# Fitting a nanobody to TusB/DsrH

The surface this nanobody covers on TusB/DsrH, a sulfur relay protein from Providencia, is built from short strands, the loops beside them and the flanking helices. It mixes polar side chains with nonpolar ones.

Target sequence: MLYTIATSPFKCDFPAILRLITNNDAVLLMQDGVVAAIAHSKYLAELQNSGAQIYALDVDINARGLQKKISDNVSIITYQGFVTLTEAHKQHFAL

Starting nanobody: EVQLVESGGGVVQPGGSLRLSCAASGFALSRYILYWYRQAAGIERELIATIGYSGDTYYVDSVKGRFTISRDNSENTMYLQMNSLRAEDTGLYYCAAEPRYLEMVGDDEYWGQGTLVTVSS

Predicted starting complex, target first:
């Protein structure tokens, strides 16, 4: 399953979201969701504990001026990378 | 040829220690995010530790304080030091590498074949 998270972890029920994600899933952080990828964030630690691969969209990071704050443990992808991620996962779910 | 090769697995008593190695060939680890995963029989593979390309580390709660991930870019090798081993740590341990900046998913992701760790008395 590919999960997309477009909402800041400060503005949603993040624990409920975390219960859905398993180690066979991928997570794409986009829009305000990229805030969860800030280095040393408890939200990032919780996402990594799910075992899913964690991606963040470069245009949304850049639009928010977060380039220097994103953890080096998160893969940063382009929109082209997002397209290939959607091809690798046949089922998608927007959170 | 591009590959990751794990080594250092074996049989150890509870409370013992092992050091796993993950050697890369055909590419440089320095530009990659590195992972250790483990898979016990009948259980889905789980992430246990991550090290970023600048050296920041992350551990799942079940191994925090017992396991240490490290990288040596001059040796093109990643390590997992496992201390205070428990029976629950038994499993097949995989290393993986993914680039920090990714234009195509799957083309630049590398996985090892695994090294077996058995913790038994």
């Amino acid at each position: 399953m590919l999960y997309t998270i477009a909402t800041s972890p400060f503005k949603c029920d993040f624990p409920a979201i975390l219960r859905l994600i398993t180690n066979n899933d991928a997570v794409l952080l986009m829009q305000d969701g990229v805030v969860a990828a800030i280095a040393h964030s408890k939200y990032l630690a919780e996402l990594q504990n799910s075992g899913a691969q964690i991606y963040a969209l470069d245009v949304d990071i850049n639009a928010r001026g977060l380039q220097k704050k994103i953890s080096d443990n998160v893969s940063i992808i382009t929109y082209q990378g997002f397209v290939t991620l959607t091809e690798a996962h046949k089922q998608h779910f927007a959170l | 040829e591009v590959q990751l090769v794990e080594s250092g697995g074996g049989v150890v008593q509870p409370g013992g220690s092992l050091r796993l190695s993950c050697a890369a060939s055909g590419f440089a680890l320095s530009r990659y995010i590195l992972y250790w995963y483990r898979q016990a029989a009948g259980i889905e593979r789980e992430l246990i530790a991550t090290i970023g390309y600048s050296g920041d580390t992350y551990y799942v709660d079940s191994v925090k304080g017992r396991f240490t991930i490290s990288r040596d870019n001059s040796e093109n090798t990643m390590y997992l030091q496992m201390n205070s081993l428990r029976a629950e740590d038994t499993g097949l341990y995989y290393c993986a590498a993914e680039p920090r900046y990714l234009e195509m998913v799957g083309d630049d992701e590398y996985w090892g074949q695994g090294t077996l760790v058995t913790v038994s008395s």

Residues are numbered sequentially along each chain, not by an antibody scheme. Every structure and every shift in binding here comes from computation, not from measurement.

## The binding loops and the target's rim

What happens with asparagine in place of the binder's Tyr58, in CDR2? The starting design has no dependable pose, so the tyrosine's partners are unknown. Computed binding stays about level. The mutant cannot be placed reliably either, and the tyrosine stays.

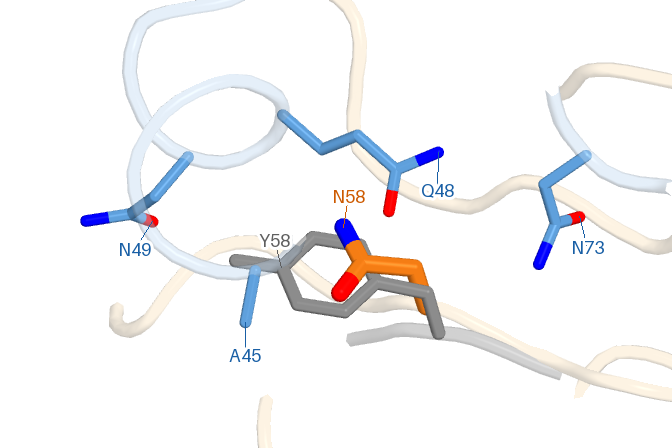
Asparagine (orange) in place of Tyr58 (gray), with target residues Ala45, Gln48, Asn49 and Asn73 in blue. The close-ups each come from a single predicted structure, whose polar contacts are dashed; only those that persist from model to model count as bonds in the text.

What about two swaps together, arginine in place of Tyr53 in CDR2 and glycine in place of Met104 in CDR3? Again, the old contacts are unknown. The modelled interface improves, and this mutant becomes the best design so far. A pose emerges in which Arg53 grazes the target's Asp72, and Gly104 brushes its helical Gly81 and Thr84. A positive charge near the aspartate may help, as may less bulk against the helix, but neither swap can take the credit alone.

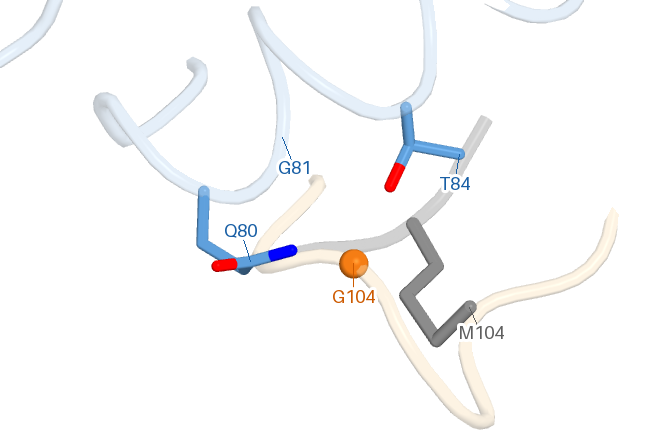
Glycine in place of Met104, beside the target's Gln80, Gly81 and Thr84.

## Around the target's Asp72 loop

How does lysine fare in place of Arg100, in CDR3? The arginine hydrogen-bonds to the target's backbone at Ile70, Ser71, Asp72 and Val74, forms a salt bridge with Asp72, lies against Asp72 and Ile76, and pairs its main chain with that of Ile76. The prediction hardly moves, and arginine is kept. Lysine retains the bonds to Ser71 and Val74 and the contacts with Ile76, although both it and the binder's Ile33 lose touch with Asp72. The salt bridge therefore seems dispensable.

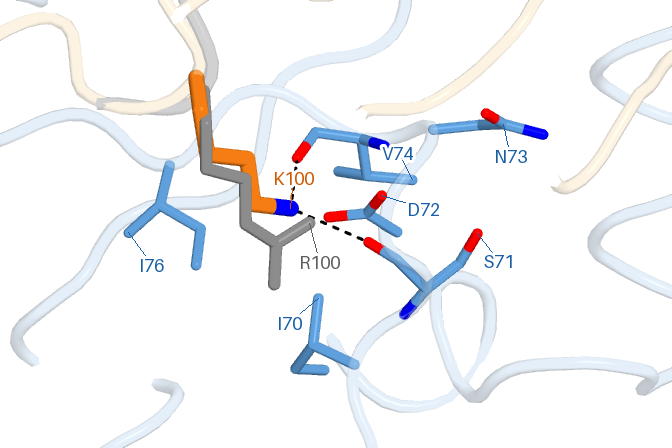
Lysine in place of Arg100, with the target's Ile70 to Val74 and Ile76.

What does tryptophan do in place of Ser54, a CDR2 residue that hydrogen-bonds to the target's Asp72 through both side chain and backbone? There is no clear predicted gain or loss, so serine remains. The tryptophan keeps the backbone bond and rests against Asp72, which gains a bond from the binder's Gly55 backbone but loses contact with its Ile33. These exchanges may simply cancel.

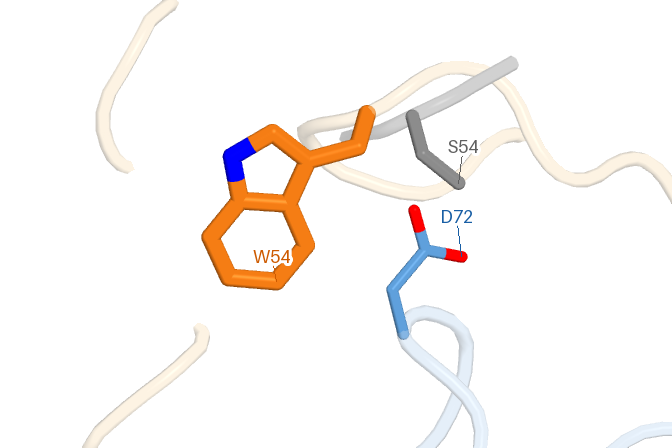
Tryptophan in place of Ser54, next to the target's Asp72.

And aspartate in place of Tyr35, in CDR1, where the ring only skims the target's Gln53 and Asn73? Computed binding goes down, and the mutant has no trustworthy pose. Such faint contacts hardly explain the loss. Perhaps the cost lies in partly shielding a new negative charge from water.

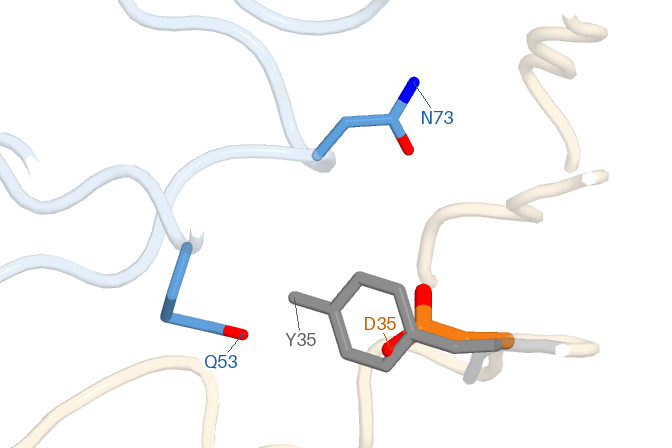
Aspartate in place of Tyr35, with the target's Gln53 and Asn73.

The binder's Ile33, also in CDR1, sits against the target's Asp72, Asn73 and Val74, so what follows from threonine in its place? The predicted loss is large, and the binder can no longer be placed with confidence. Threonine branches as isoleucine does, but it is shorter and carries a hydroxyl, which suggests that this loop needs a nonpolar surface to rest on.

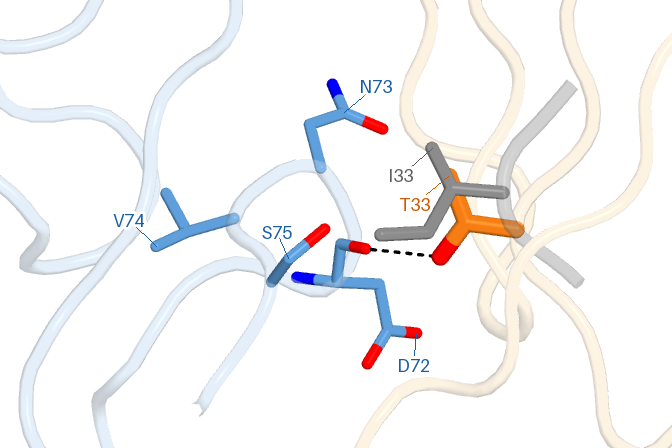
Threonine in place of Ile33, with the target's Asp72 to Ser75.

What comes of proline in place of the binder's Arg100, whose side chain holds the target's loop while its backbone pairs with Ile76? The modelled interface deteriorates sharply, leaving no reliable pose. Proline has neither a long charged side chain nor a backbone NH, and it restricts the chain's shape, so it could disturb both kinds of contact.

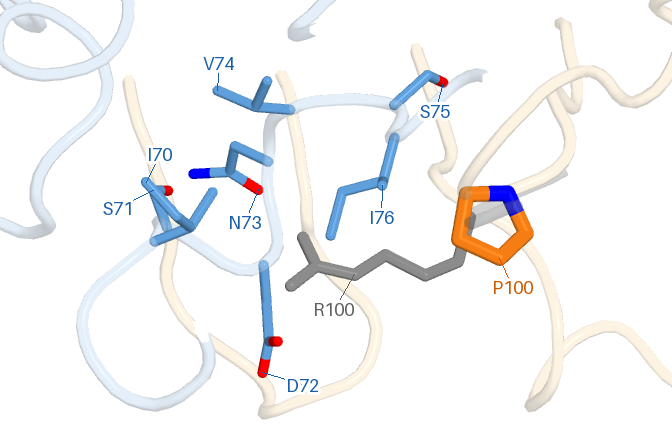
Proline in place of Arg100, laid onto the earlier design's pose beside the target's Ile70 to Ile76.

How does a mutant fare with aspartate in place of Arg31, in CDR1, and alanine in place of Leu102, in CDR3? Arg31 has no lasting partner, while Leu102 lies against the target's Tyr55 and Ile77 and makes main-chain bonds with Ile76 and Thr78. Computed binding falls, and the pose becomes uncertain. Lost leucine packing is a plausible cause, but the charge reversal may contribute too.

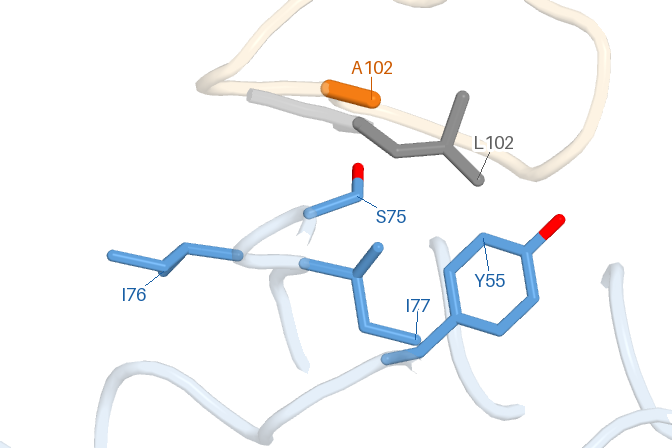
Alanine in place of Leu102, with the target's Tyr55, Ser75, Ile76 and Ile77.

What of glutamine in place of the binder's Arg100, with its bonds to the target's Asp72 loop and Ile76? The result is a predicted loss, with no settled pose to inspect. Glutamine can donate hydrogen bonds, but it is neutral and shorter than arginine or lysine, so reach or positive charge probably matters.

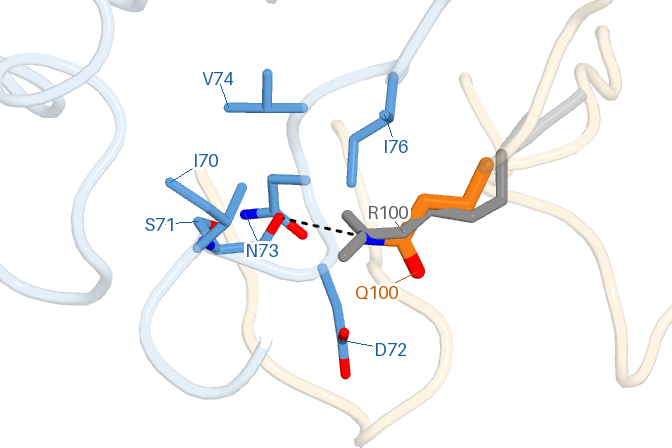
Glutamine in place of Arg100, with the target's Ile70 to Val74 and Ile76.

The binder's Arg100 holds that loop, and both it and Tyr101 lean on the target's Ile76. What happens with phenylalanine in place of Arg100 and valine in place of Tyr101? Computed binding drops steeply, and no dependable pose remains. Phenylalanine cannot supply the arginine's side-chain hydrogen bonds, and valine offers less surface than tyrosine. Either swap, or both, could be responsible.

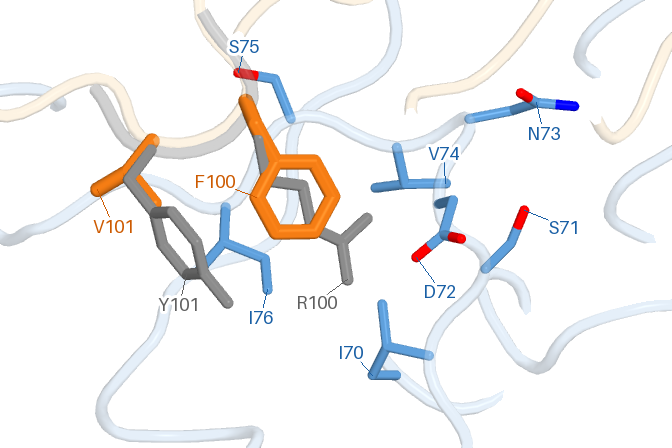
Phenylalanine in place of Arg100 and valine in place of Tyr101, with the target's Ile70 to Ile76.

What is the effect of alanine in place of Gly52, in CDR2, whose backbone hydrogen-bonds to the target's Asn73? The modelled interface deteriorates, and the mutant's placement is unresolved. The contacts do not explain this, since alanine could in principle make the same backbone bond.

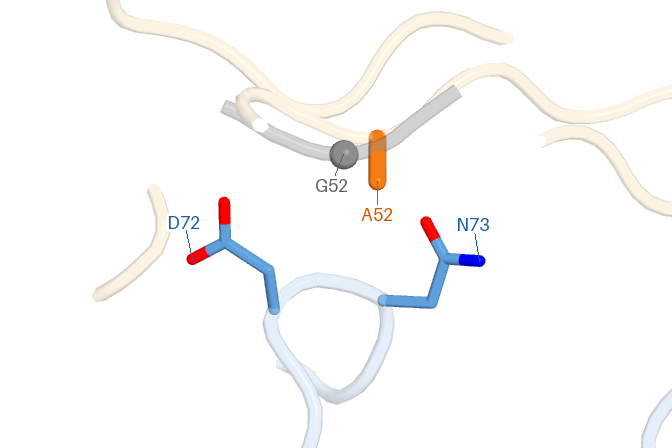
Alanine in place of Gly52, beside the target's Asp72 and Asn73.

How about histidine in place of the binder's Tyr35, with its light touch on the target's Gln53 and Asn73? Computed binding is essentially unchanged, and tyrosine stays. Histidine makes no persistent contact, so the earlier loss with aspartate more likely reflects what aspartate brings than what tyrosine provides.

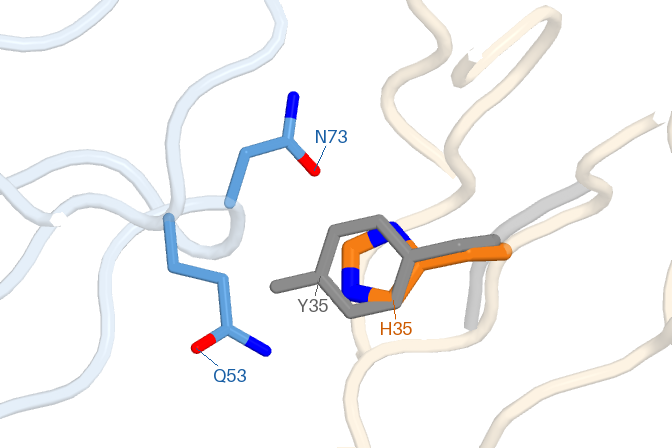
Histidine in place of Tyr35, with the target's Gln53 and Asn73.

## The target's helices and strands

In the best design so far, the binder's Tyr58 rests on the target's helical Gln48 and Asn49, and hydrogen-bonds to the side chain and backbone of Asn49. What does phenylalanine do in its place? Computed binding goes up, and the swap is carried forward. The ring now also covers Ala45, although the bonds to Asn49 vanish and the binder's Arg100 loses its bond to the backbone of the target's Asp72. The hydroxyl's bonds may not have repaid the cost of taking it out of water. The earlier asparagine swap says little about this, because that design had no settled pose.

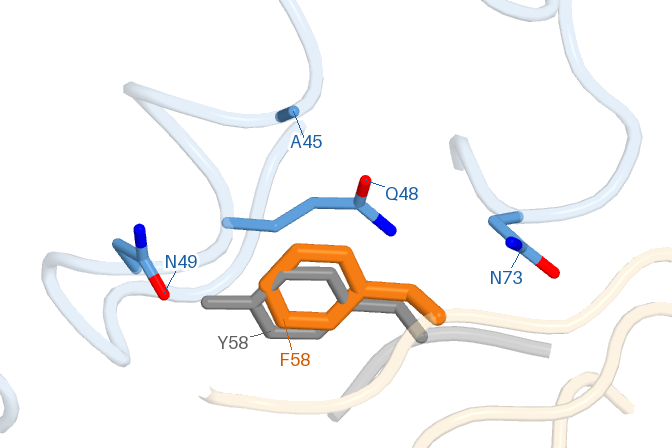
Phenylalanine in place of Tyr58, with the target's Ala45, Gln48, Asn49 and Asn73.

What changes with aspartate in place of Glu103, a CDR3 residue that lies against the target's Thr78 and bonds to it through its own backbone? The modelled interface holds steady, and glutamate is retained. The shorter residue gives up the packing but keeps the bond, suggesting that the packing adds little.

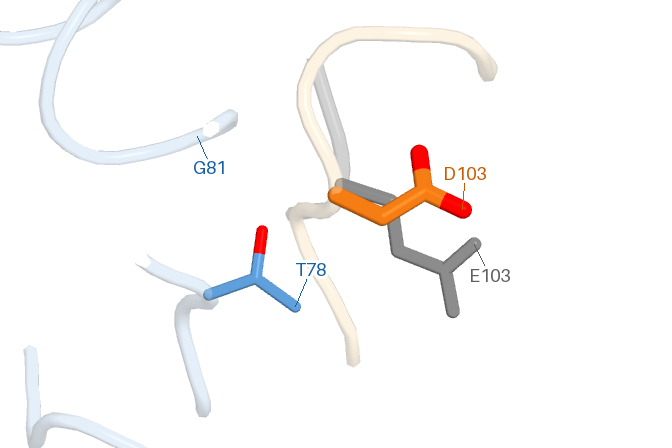
Aspartate in place of Glu103, beside the target's Thr78 and Gly81.

And threonine in place of Glu98, in CDR3, where the glutamate touches and hydrogen-bonds to the target's Tyr55? This brings a predicted gain, and the mutant becomes the best design so far. Threonine settles against the target's Gln53 and bonds to Ser75, while the binder's framework Tyr37 gains a bond to the backbone of the target's Gly51. A compact, neutral side chain may let the binder sit more snugly on these strands.

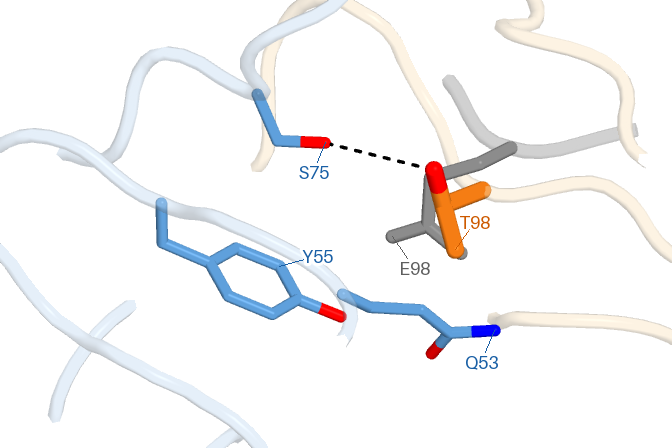
Threonine in place of Glu98, with the target's Gln53, Tyr55 and Ser75.

The binder's Leu102 now touches the target's Ile77 and Gly81, and its main chain pairs with Ile76 and Thr78. What follows from tyrosine in its place? The modelled interface improves, and the swap is kept. Tyrosine preserves those contacts and adds the target's Tyr55 and Thr84, while the backbone of framework Leu47 gains a bond to the target's Asn23. The broad ring probably fills the space between strands and helix more completely.

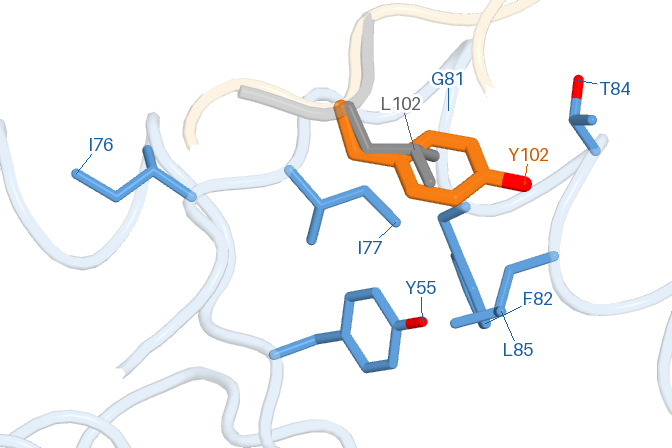
Tyrosine in place of Leu102, among the target's Tyr55, Ile77, Gly81, Phe82, Thr84 and Leu85.

What does aspartate do in place of this Tyr102, which spans the target's Tyr55, Ile77, Gly81 and Thr84? Computed binding falls a long way. Aspartate touches Ile77 and Thr78 and finds hydrogen bonds to Thr78 and Gly81, but loses Tyr55, Thr84 and the main-chain pairing with Thr78. The binder's Leu47, Glu103 and Glu109 also lose contacts. The new bonds apparently cannot pay for removing the ring and putting a charge in a largely nonpolar spot.

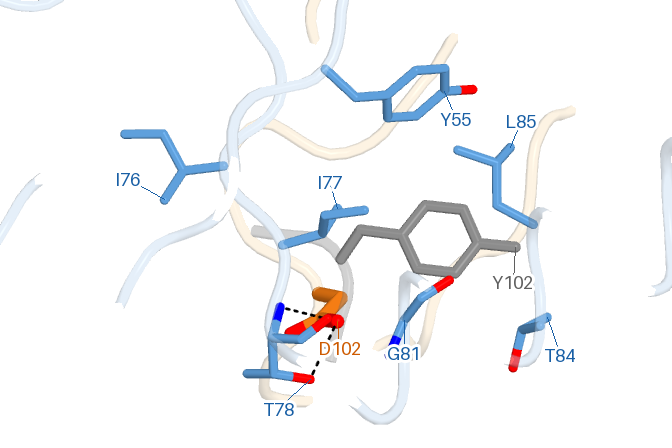
Aspartate in place of Tyr102, among the target's Tyr55, Ile77, Thr78, Gly81 and Thr84.

## Beside the target's Asn73

What happens with tyrosine in place of the binder's Gly52, whose backbone bonds to the target's Asn73? Predicted binding is much the same, and glycine stays. The ring trades that bond for packing against Gln48 and Asn73. Contacts shift elsewhere too: the binder's Tyr37 moves its bond from the target's Gly51 to Gln53, its Leu47 and Arg53 gain packing, and its Ile33 leaves the target's Val74 and Ser75. Lack of room alone thus cannot explain the alanine result. The ring's new contacts may offset a cost of replacing glycine.

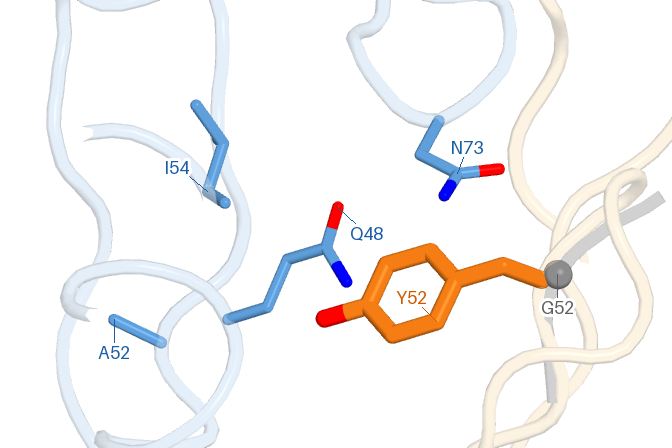
Tyrosine in place of Gly52, with the old binder laid onto the new pose beside the target's Gln48, Ala52, Ile54 and Asn73.

## The whole interface

The best design of the series carries Arg53, Phe58, Thr98, Tyr102 and Gly104. Its computed binding is far better than the start's, and its interface is predicted with moderate confidence.

Its sequence: EVQLVESGGGVVQPGGSLRLSCAASGFALSRYILYWYRQAAGIERELIATIGRSGDTFYVDSVKGRFTISRDNSENTMYLQMNSLRAEDTGLYYCAATPRYYEGVGDDEYWGQGTLVTVSS

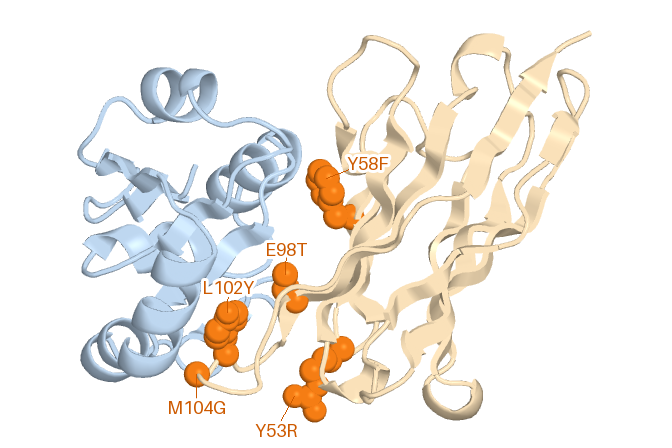
The final complex, with the target in pale blue, the binder in pale orange and the side chains that differ from the start as orange spheres.

What, then, does this target want from a binder? The predictions favor a CDR3 whose backbone pairs with the target's Ile76 and Thr78, supported by a long, positive side chain at position 100 that reaches the backbone of the Asp72 loop. At binder position 102 they favor a broad ring, tyrosine, spanning the target's strands and helix, and at 98 a small, neutral threonine over glutamate.

Outside CDR3, they favor nonpolar isoleucine at 33 against the target's loop and phenylalanine at 58 against its helix. The binder's Arg53 and Gly104 are supported only as a pair. There is some latitude at binder positions 35, 54 and 103, while 52 accepts glycine or tyrosine better than alanine.

The predictions argue against aspartate at binder position 35 or 102, threonine at 33, and proline or glutamine at 100. They also caution against judging a swap by hydrogen bonds alone: the modelled interface improves when position 58 gives up its side-chain bonds, and deteriorates sharply when position 102 gains such bonds at the expense of its ring.